The target is the BP74 N-terminal domain-containing protein from Rhodothermus.

Target sequence: MMRPTQRLPVEFLSNPAKIRLLTGVLLLLGLGACAGESPPEPRTFLFVHTATGALFRAQTSLPAVIAQAEAELDRPFSERRLFPIGPIARGDGGHNAPWSWHFVPDRWELVEVSIEVCDATPAYVEAHLDYFVDTLGSYCPWGARLVRSAEEARAELTP

Starting minibinder sequence: QRRFRLKLFNKFLSDGDSDLIERFKKVQDTIEKASIKDMDEAREIVKKIKEKYQEKFFKIKDKKKRKKLQKKMAKEVVKKLEEYLKELQ

Predicted starting complex, target first:
Amino acid sequence: MMRPTQRLPVEFLSNPAKIRLLTGVLLLLGLGACAGESPPEPRTFLFVHTATGALFRAQTSLPAVIAQAEAELDRPFSERRLFPIGPIARGDGGHNAPWSWHFVPDRWELVEVSIEVCDATPAYVEAHLDYFVDTLGSYCPWGARLVRSAEEARAELTP
Amino acid sequence: QRRFRLKLFNKFLSDGDSDLIERFKKVQDTIEKASIKDMDEAREIVKKIKEKYQEKFFKIKDKKKRKKLQKKMAKEVVKKLEEYLKELQ
Repeated sequence: MMRPTQRLPVEFLSNPAKIRLLTGVLLLLGLGACAGESPPEPRTFLFVHTATGALFRAQTSLPAVIAQAEAELDRPFSERRLFPIGPIARGDGGHNAPWSWHFVPDRWELVEVSIEVCDATPAYVEAHLDYFVDTLGSYCPWGARLVRSAEEARAELTP
Repeated sequence: QRRFRLKLFNKFLSDGDSDLIERFKKVQDTIEKASIKDMDEAREIVKKIKEKYQEKFFKIKDKKKRKKLQKKMAKEVVKKLEEYLKELQ
């Protein structure tokens, strides 16, 4: 019984063509990304809720949202208008401590106006997670603005 | 890159709402080309309408009633923004 062991298992797994095929299938599914370079690394952006001073973070790997956020950060704080909108999930998501909620990565966007009634302070969301996660399915803090750091937020909000 | 973006939750709109959707797009495109001052006025108009409806939304737990109310608010937003834009011309 010499053919199954040597040809199938090892040839299957370590054969350059078959490994390339399995890798190629994964790369074909992500070839658009690989053809455009490595997959975009997630970026985490900081927001201040201007009425309360509360800070929170949202993470995205979407190039259009990253570019929009970077352009907004390049504006003077007084000219910034964009706030995040999208679904939130329970837990800090590994990027939004100390909150018990986070914007679902890659599912939020930056807007200047929203029609939905999903506006609230970060603390109100924390106290009403079931409502924002399960009932509304969206959070849109109109008073939130991008900041480079907690220091910028403090400086811009303190008279 | 769009500076004035109305977020409309399409799940509250039906096939019969295509006119409302088209009017939203026109209003959004017009305000986006307008001055920063006009963008700020449009934001204030929408904010006032949302404040008018916000208390009602938090009192209603029925999903169907909330969807109906959200559509009513969206219609009022479009109408008020269209009225504002007519004053600019």

All structures and binding effects described here are computed and await experimental confirmation.

The first mutant changes the binder from L to F at position 6, Q to A at position 70 and V to I at position 77, and predicted affinity is essentially unchanged. Loop residue 6 keeps target I115 but loses V113, A70 gives up target E116, and I77 meets I115 as valine does. The starting design remains the current lead.

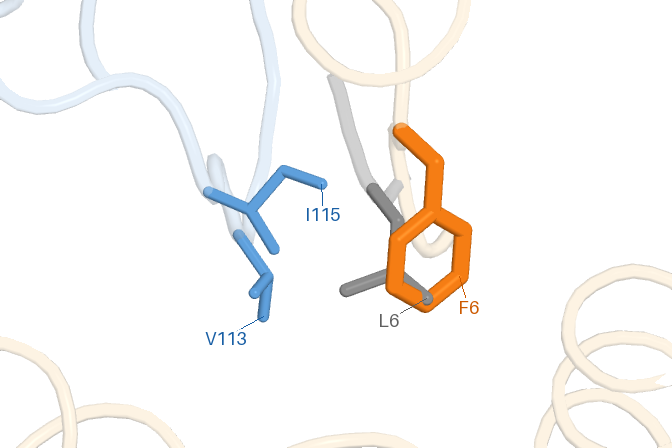
L to F at position 6 is shown near V113 and I115, with the old side chain gray, the new one orange and target residues blue. Here and below, any dashes link polar atoms that lie close in one sampled model; the text goes by what most predictions agree on, which may be fewer bonds.

With R to W at position 43, in helix 2, the modelled interaction gets weaker. Arginine lies against target R81 and V113 and forms a salt bridge with E112. The mutant cannot be placed reliably, but a bulky, neutral ring could not supply that charge pair.

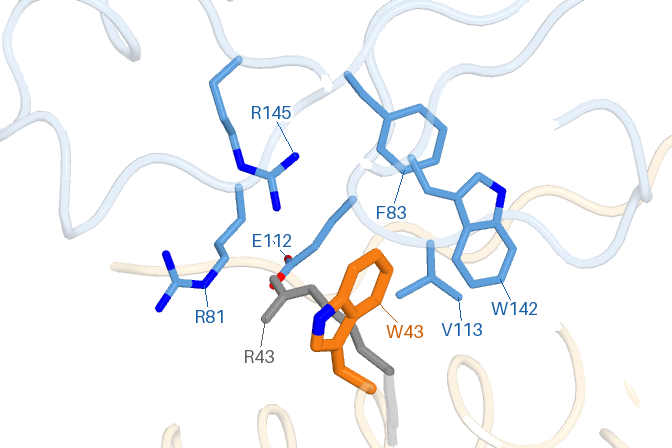
R to W at position 43 is shown with target R81, E112 and W142.

Changing I to E at position 36, also in helix 2, is predicted to be advantageous, and this mutant becomes the current lead. Neither side chain touches the target consistently, so direct contacts do not explain the gain.

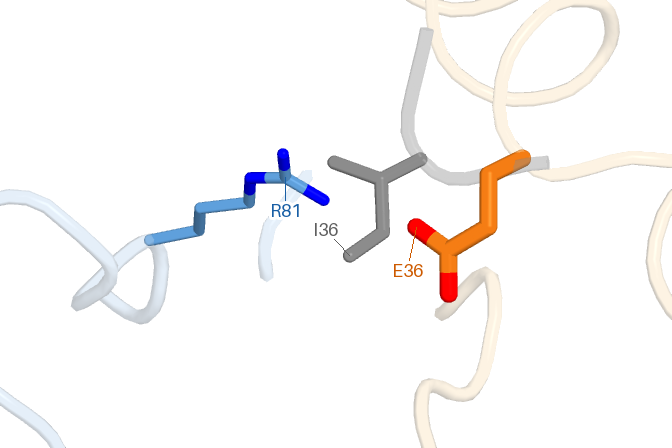
I to E at position 36 appears with target R81.

Combining R to Q at position 2 with D to Q at position 40 lowers predicted affinity. In the current lead, loop residue R2 pairs with target E112, and D40 in helix 2 with target R81. Neutral glutamines can form neither salt bridge, which may explain why the binder's placement becomes uncertain.

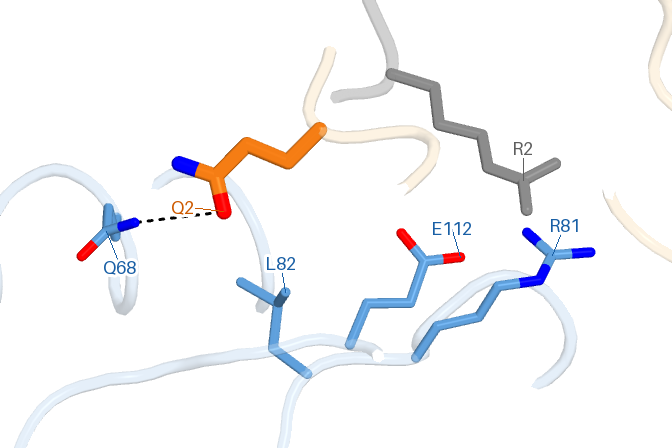
R to Q at position 2 is drawn with target R81 and E112.

The edits R to D at position 2, N to K at position 10 and Q to Y at position 70 are together predicted to be damaging. No dependable arrangement emerges. Aspartate might repel target E112, and tyrosine might disrupt the hydrogen bond from Q70 to the target's I115 backbone; N10 has no stable contact to lose.

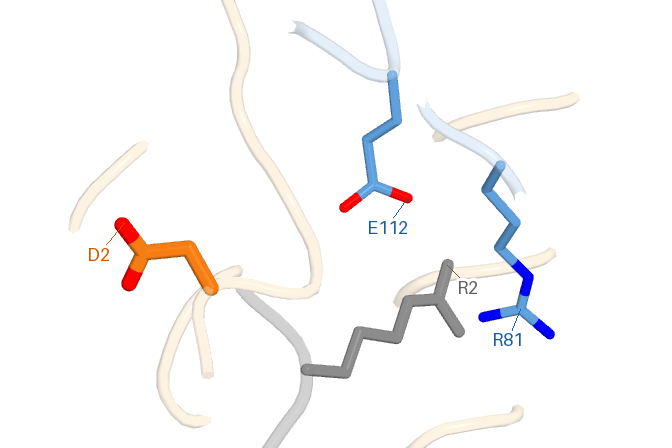
R to D at position 2 is overlaid on the current lead's pose, with target R81 and E112.

For R to L at position 2, F to W at position 24 and R to K at position 66, predicted affinity is lower. The original residues meet target E112, I115 and T135, respectively. Leucine cannot pair with E112, but with the mutant's geometry unresolved, any of these edits could be responsible.

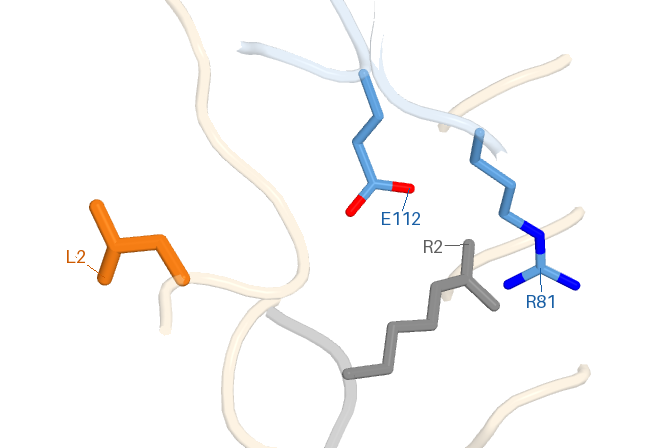
R to L at position 2 is superimposed on the current lead's pose, with target R81 and E112.

With K to H at position 7 and K to N at position 50, the modelled interaction gets stronger, and both edits are carried forward. In the loop, H7 replaces a salt bridge to target E109 with a hydrogen bond and adds contact with I85, V111 and S114. In helix 2, N50 trades a salt bridge to target D119 for hydrogen bonds to the S114 and E116 backbone. A short amide plausibly suits this exposed main chain, although neither edit is tested alone.

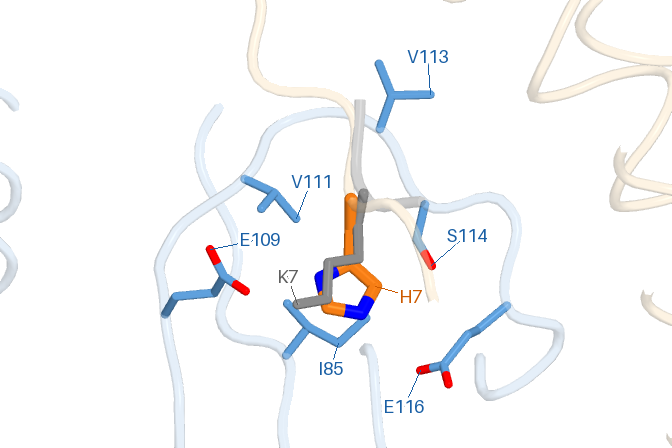
K to H at position 7 is shown among target I85, E109, V111 and S114.

A mutant carrying L to M at position 6, K to R at position 11 and R to K at position 43 has higher predicted affinity and becomes the current lead. M6 keeps target V113, while loop residue R11 retains the salt bridge to target E116 and also bonds to the L136 backbone, perhaps because arginine offers more hydrogen-bond donors. K43 rests against target E112, V113 and W142 without arginine's backbone bond. Other contacts rearrange too, so the credit cannot be divided.

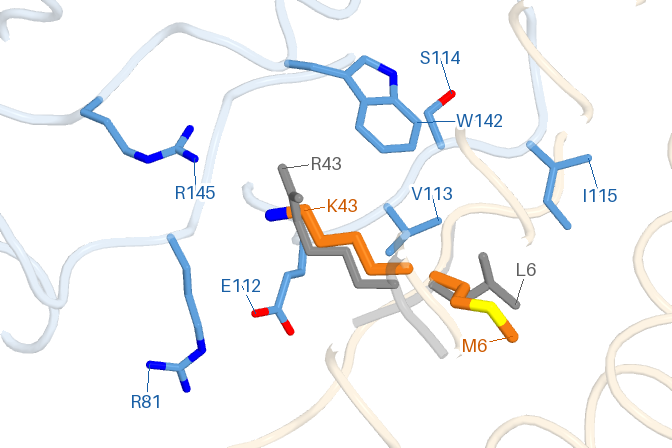
R to K at position 43 and L to M at position 6 appear with target E112, V113 and W142.

Introducing R to H at position 11, N to K at position 50 and Q to I at position 54 makes the modelled interaction much weaker. H11 loses target E116 and L136, and I54 only grazes target V117. K50 still bonds to the target backbone at S114 and E116, though not I115, so the loss at position 11 may matter more.

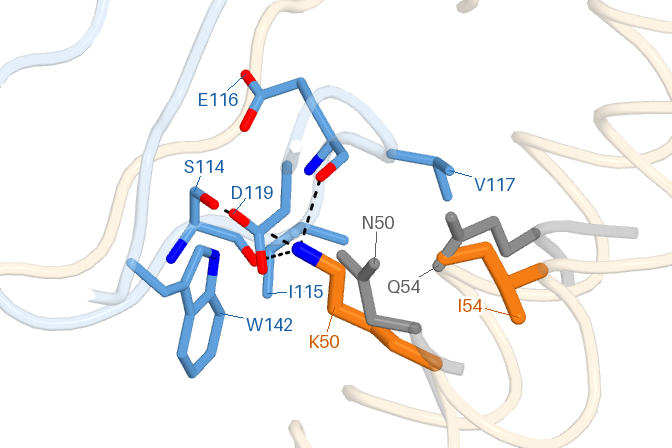
N to K at position 50 and Q to I at position 54 are drawn with target S114 through V117.

Predicted affinity falls with R to T at position 5 and F to D at position 12. T5 preserves the main-chain bonds to target E112 and V113 but lacks arginine's contact with Q68 and V111. D12 loses only a marginal contact, yet neighbouring R11 releases target E116 and L136, possibly because the new acid competes for it.

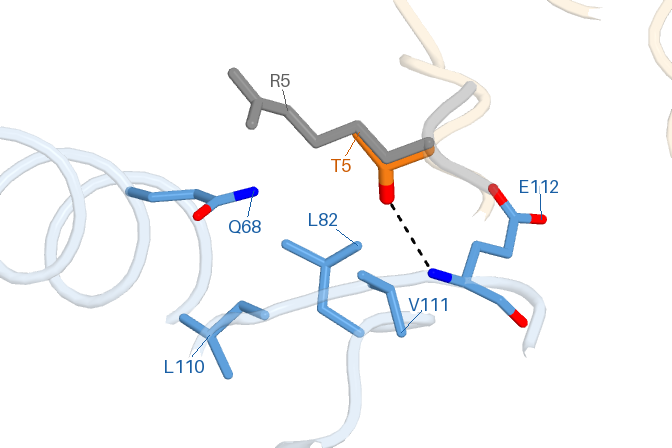
R to T at position 5 is shown with target Q68, V111 and E112.

The pairing of R to H at position 2 with F to E at position 58 is predicted to be damaging. The salt bridge from position 2 to target E112 disappears, and E58 in helix 2 scarcely reaches target Y131. A carboxylate is probably a poor substitute for phenylalanine beside that aromatic ring.

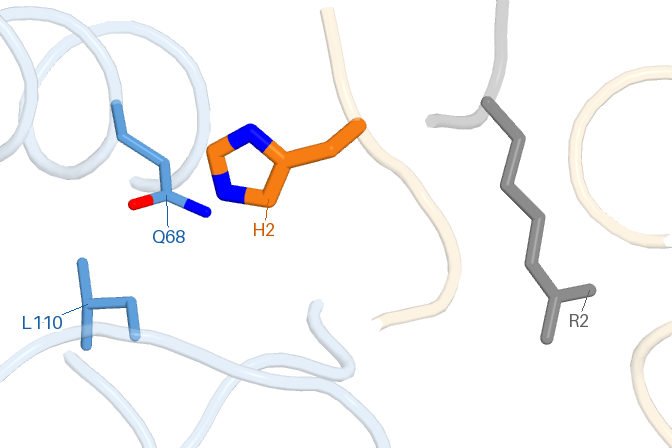
R to H at position 2 appears with target Q68 and L110, the old binder overlaid on the new pose.

On its own, R to G at position 5 weakens the modelled interaction. Glycine keeps the main-chain bond to target V113 but loses Q68, V111 and E112. The binder shifts, and its R3 replaces R2 as the partner of E112. As with threonine, the missing long side chain offers a likely explanation.

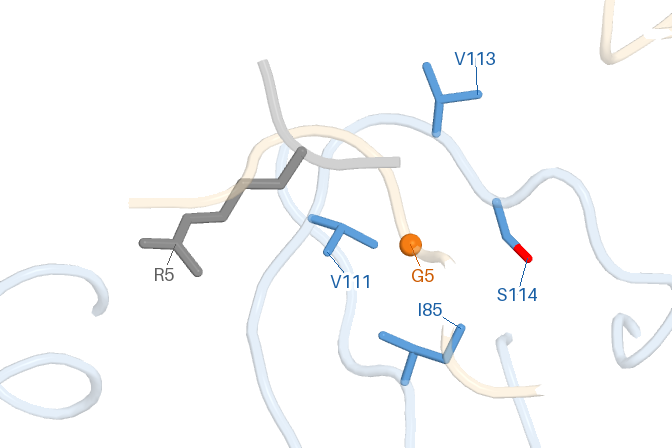
R to G at position 5 is drawn with target V111 and V113, the old binder overlaid on the new pose.

With Q to H at position 54 and Q to R at position 70, predicted affinity is lower. H54 still meets target V117. From helix 3, R70 gains a salt bridge to target E116 and a bond to the L136 backbone, but the binder moves and its R11 loses L136. The two arginines may be competing for one site.

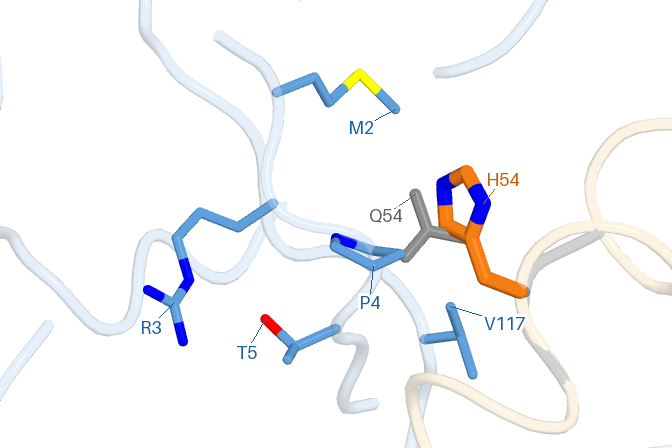
Q to H at position 54 is shown with target V117 and M2 through T5, the old binder superimposed on the new pose.

Together, F to H at position 4, F to L at position 12 and K to E at position 43 are predicted to be severely damaging. The mutant has no reliable placement. Both F4 and K43 normally lie against target E112 and V113, so reduced hydrophobic contact and an acid facing E112 are plausible causes.

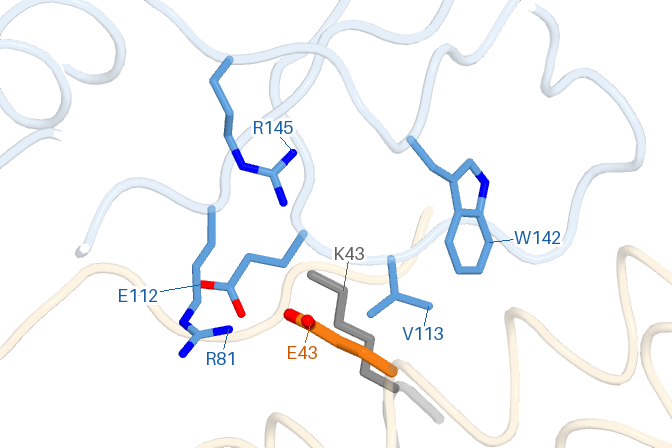
K to E at position 43 appears with target E112, V113, W142 and R145.

The modelled interaction gets weaker with R to N at position 11 and K to Y at position 43. The shorter, neutral N11 reaches neither target E116 nor L136, while Y43 keeps target V113 and W142 but leaves E112. The binder also shifts, which may reflect the removal of positive charges from an acidic surface.

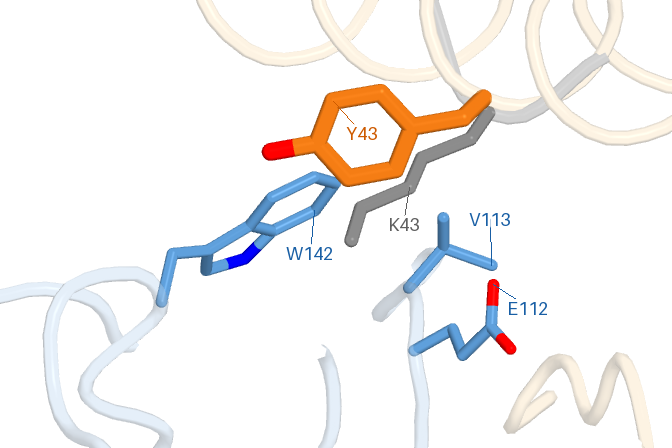
K to Y at position 43 is drawn with target E112, V113 and W142, the old binder overlaid on the new pose.

Changing H to K at position 7 and R to F at position 66 raises predicted affinity, and both edits are kept. K7 restores the salt bridge to target E109. In helix 3, F66 extends contact from target T135 to Y131 and L136, a largely hydrophobic patch that should suit a ring. The return to lysine suggests that histidine is dispensable, though neither edit is isolated.

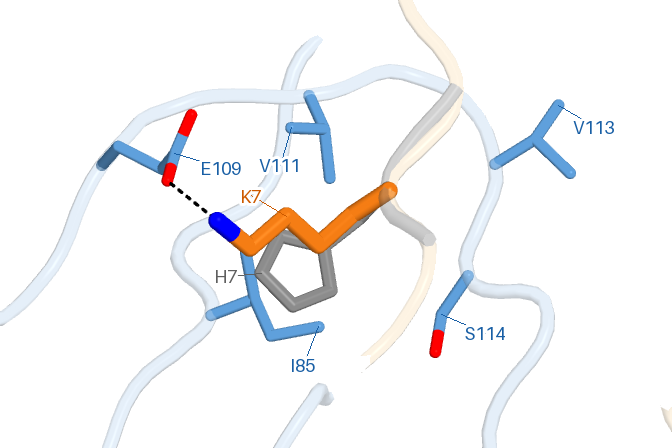
H to K at position 7 is shown with target I85, E109 and V111.

The single edit F to I at position 57, in helix 2, is predicted to be advantageous and joins the current lead. I57 keeps target V117 and adds a backbone hydrogen bond to Y131. Binder F58 gains target F132 and L136, and binder Q70 bonds to the V117 backbone, although F66 loses Y131. The smaller side chain may let this region settle closer.

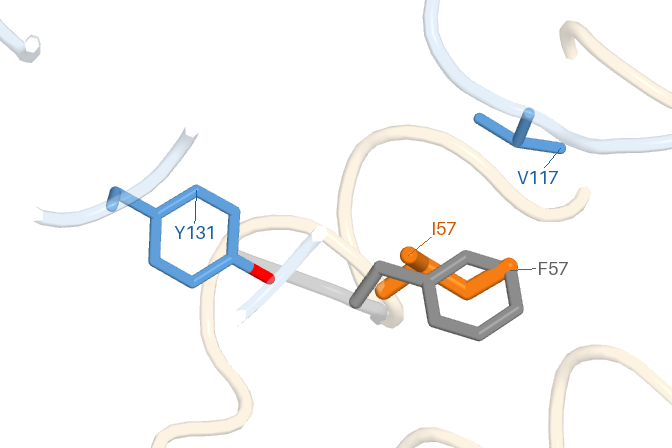
F to I at position 57 appears with target V117 and Y131.

Changing Q to R at position 54 is predicted to be tolerated, without a clear gain, so the current lead stands. Arginine keeps target V117 and adds a hydrogen bond to the D119 backbone, whose benefit may be offset by restraining a flexible side chain.

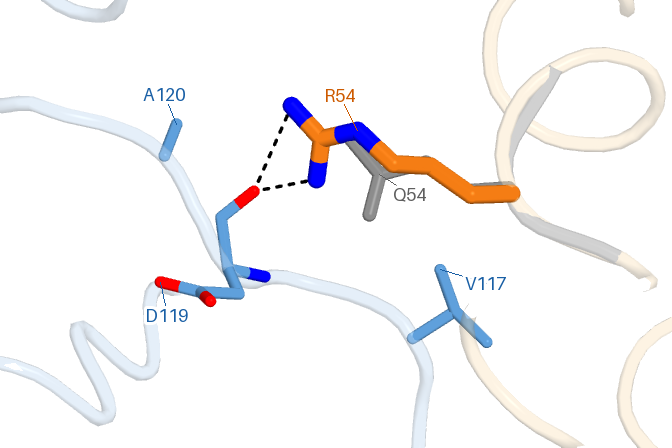
Q to R at position 54 is drawn with target V117 and D119.

The best design overall, with far higher predicted affinity than the start, is: QRRFRMKLFNRFLSDGDSDLIERFKKVQDTIEKASEKDMDEAKEIVKKINEKYQEKIFKIKDKKKFKKLQKKMAKEVVKKLEEYLKELQ

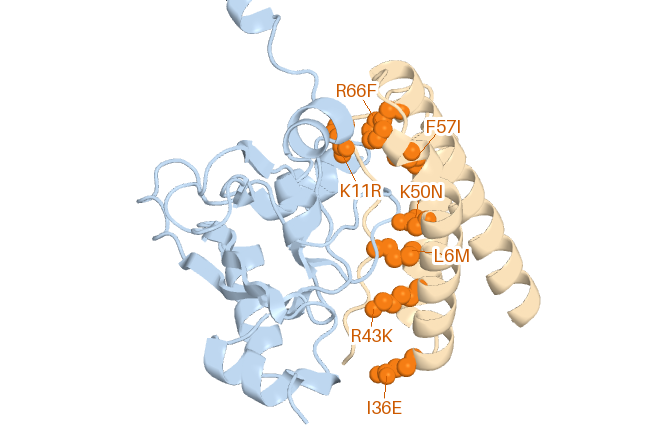
The whole complex shows the target in pale blue, the binder in pale orange and side chains that differ from the start as orange spheres.

The predictions favor a binder whose loop positions 5 and 7 pair with the target backbone at E112, V113 and I115, while hydrophobic F4, M6, L8, F24, V46, M73 and V77 cover target V113 and I115. Around this core they favor complementary charges: binder R2 and K43 for target E112, K7 for E109 (where histidine also serves) and R11 for E116. Binder E36 pairs with target R81 in the final model. The preferred design also places N50 against the target backbone, the smaller hydrophobic I57 on target V117, and aromatic F58 and F66 on the target's helical patch from Y131 to L136.

The predictions disfavor shortening binder R5 or placing tryptophan at position 43. Less certainly, because the edits come in combination, they also argue against replacing R2 or R11, putting tyrosine or an acid at position 43, putting an acid at position 58, or adding a competing arginine at position 70.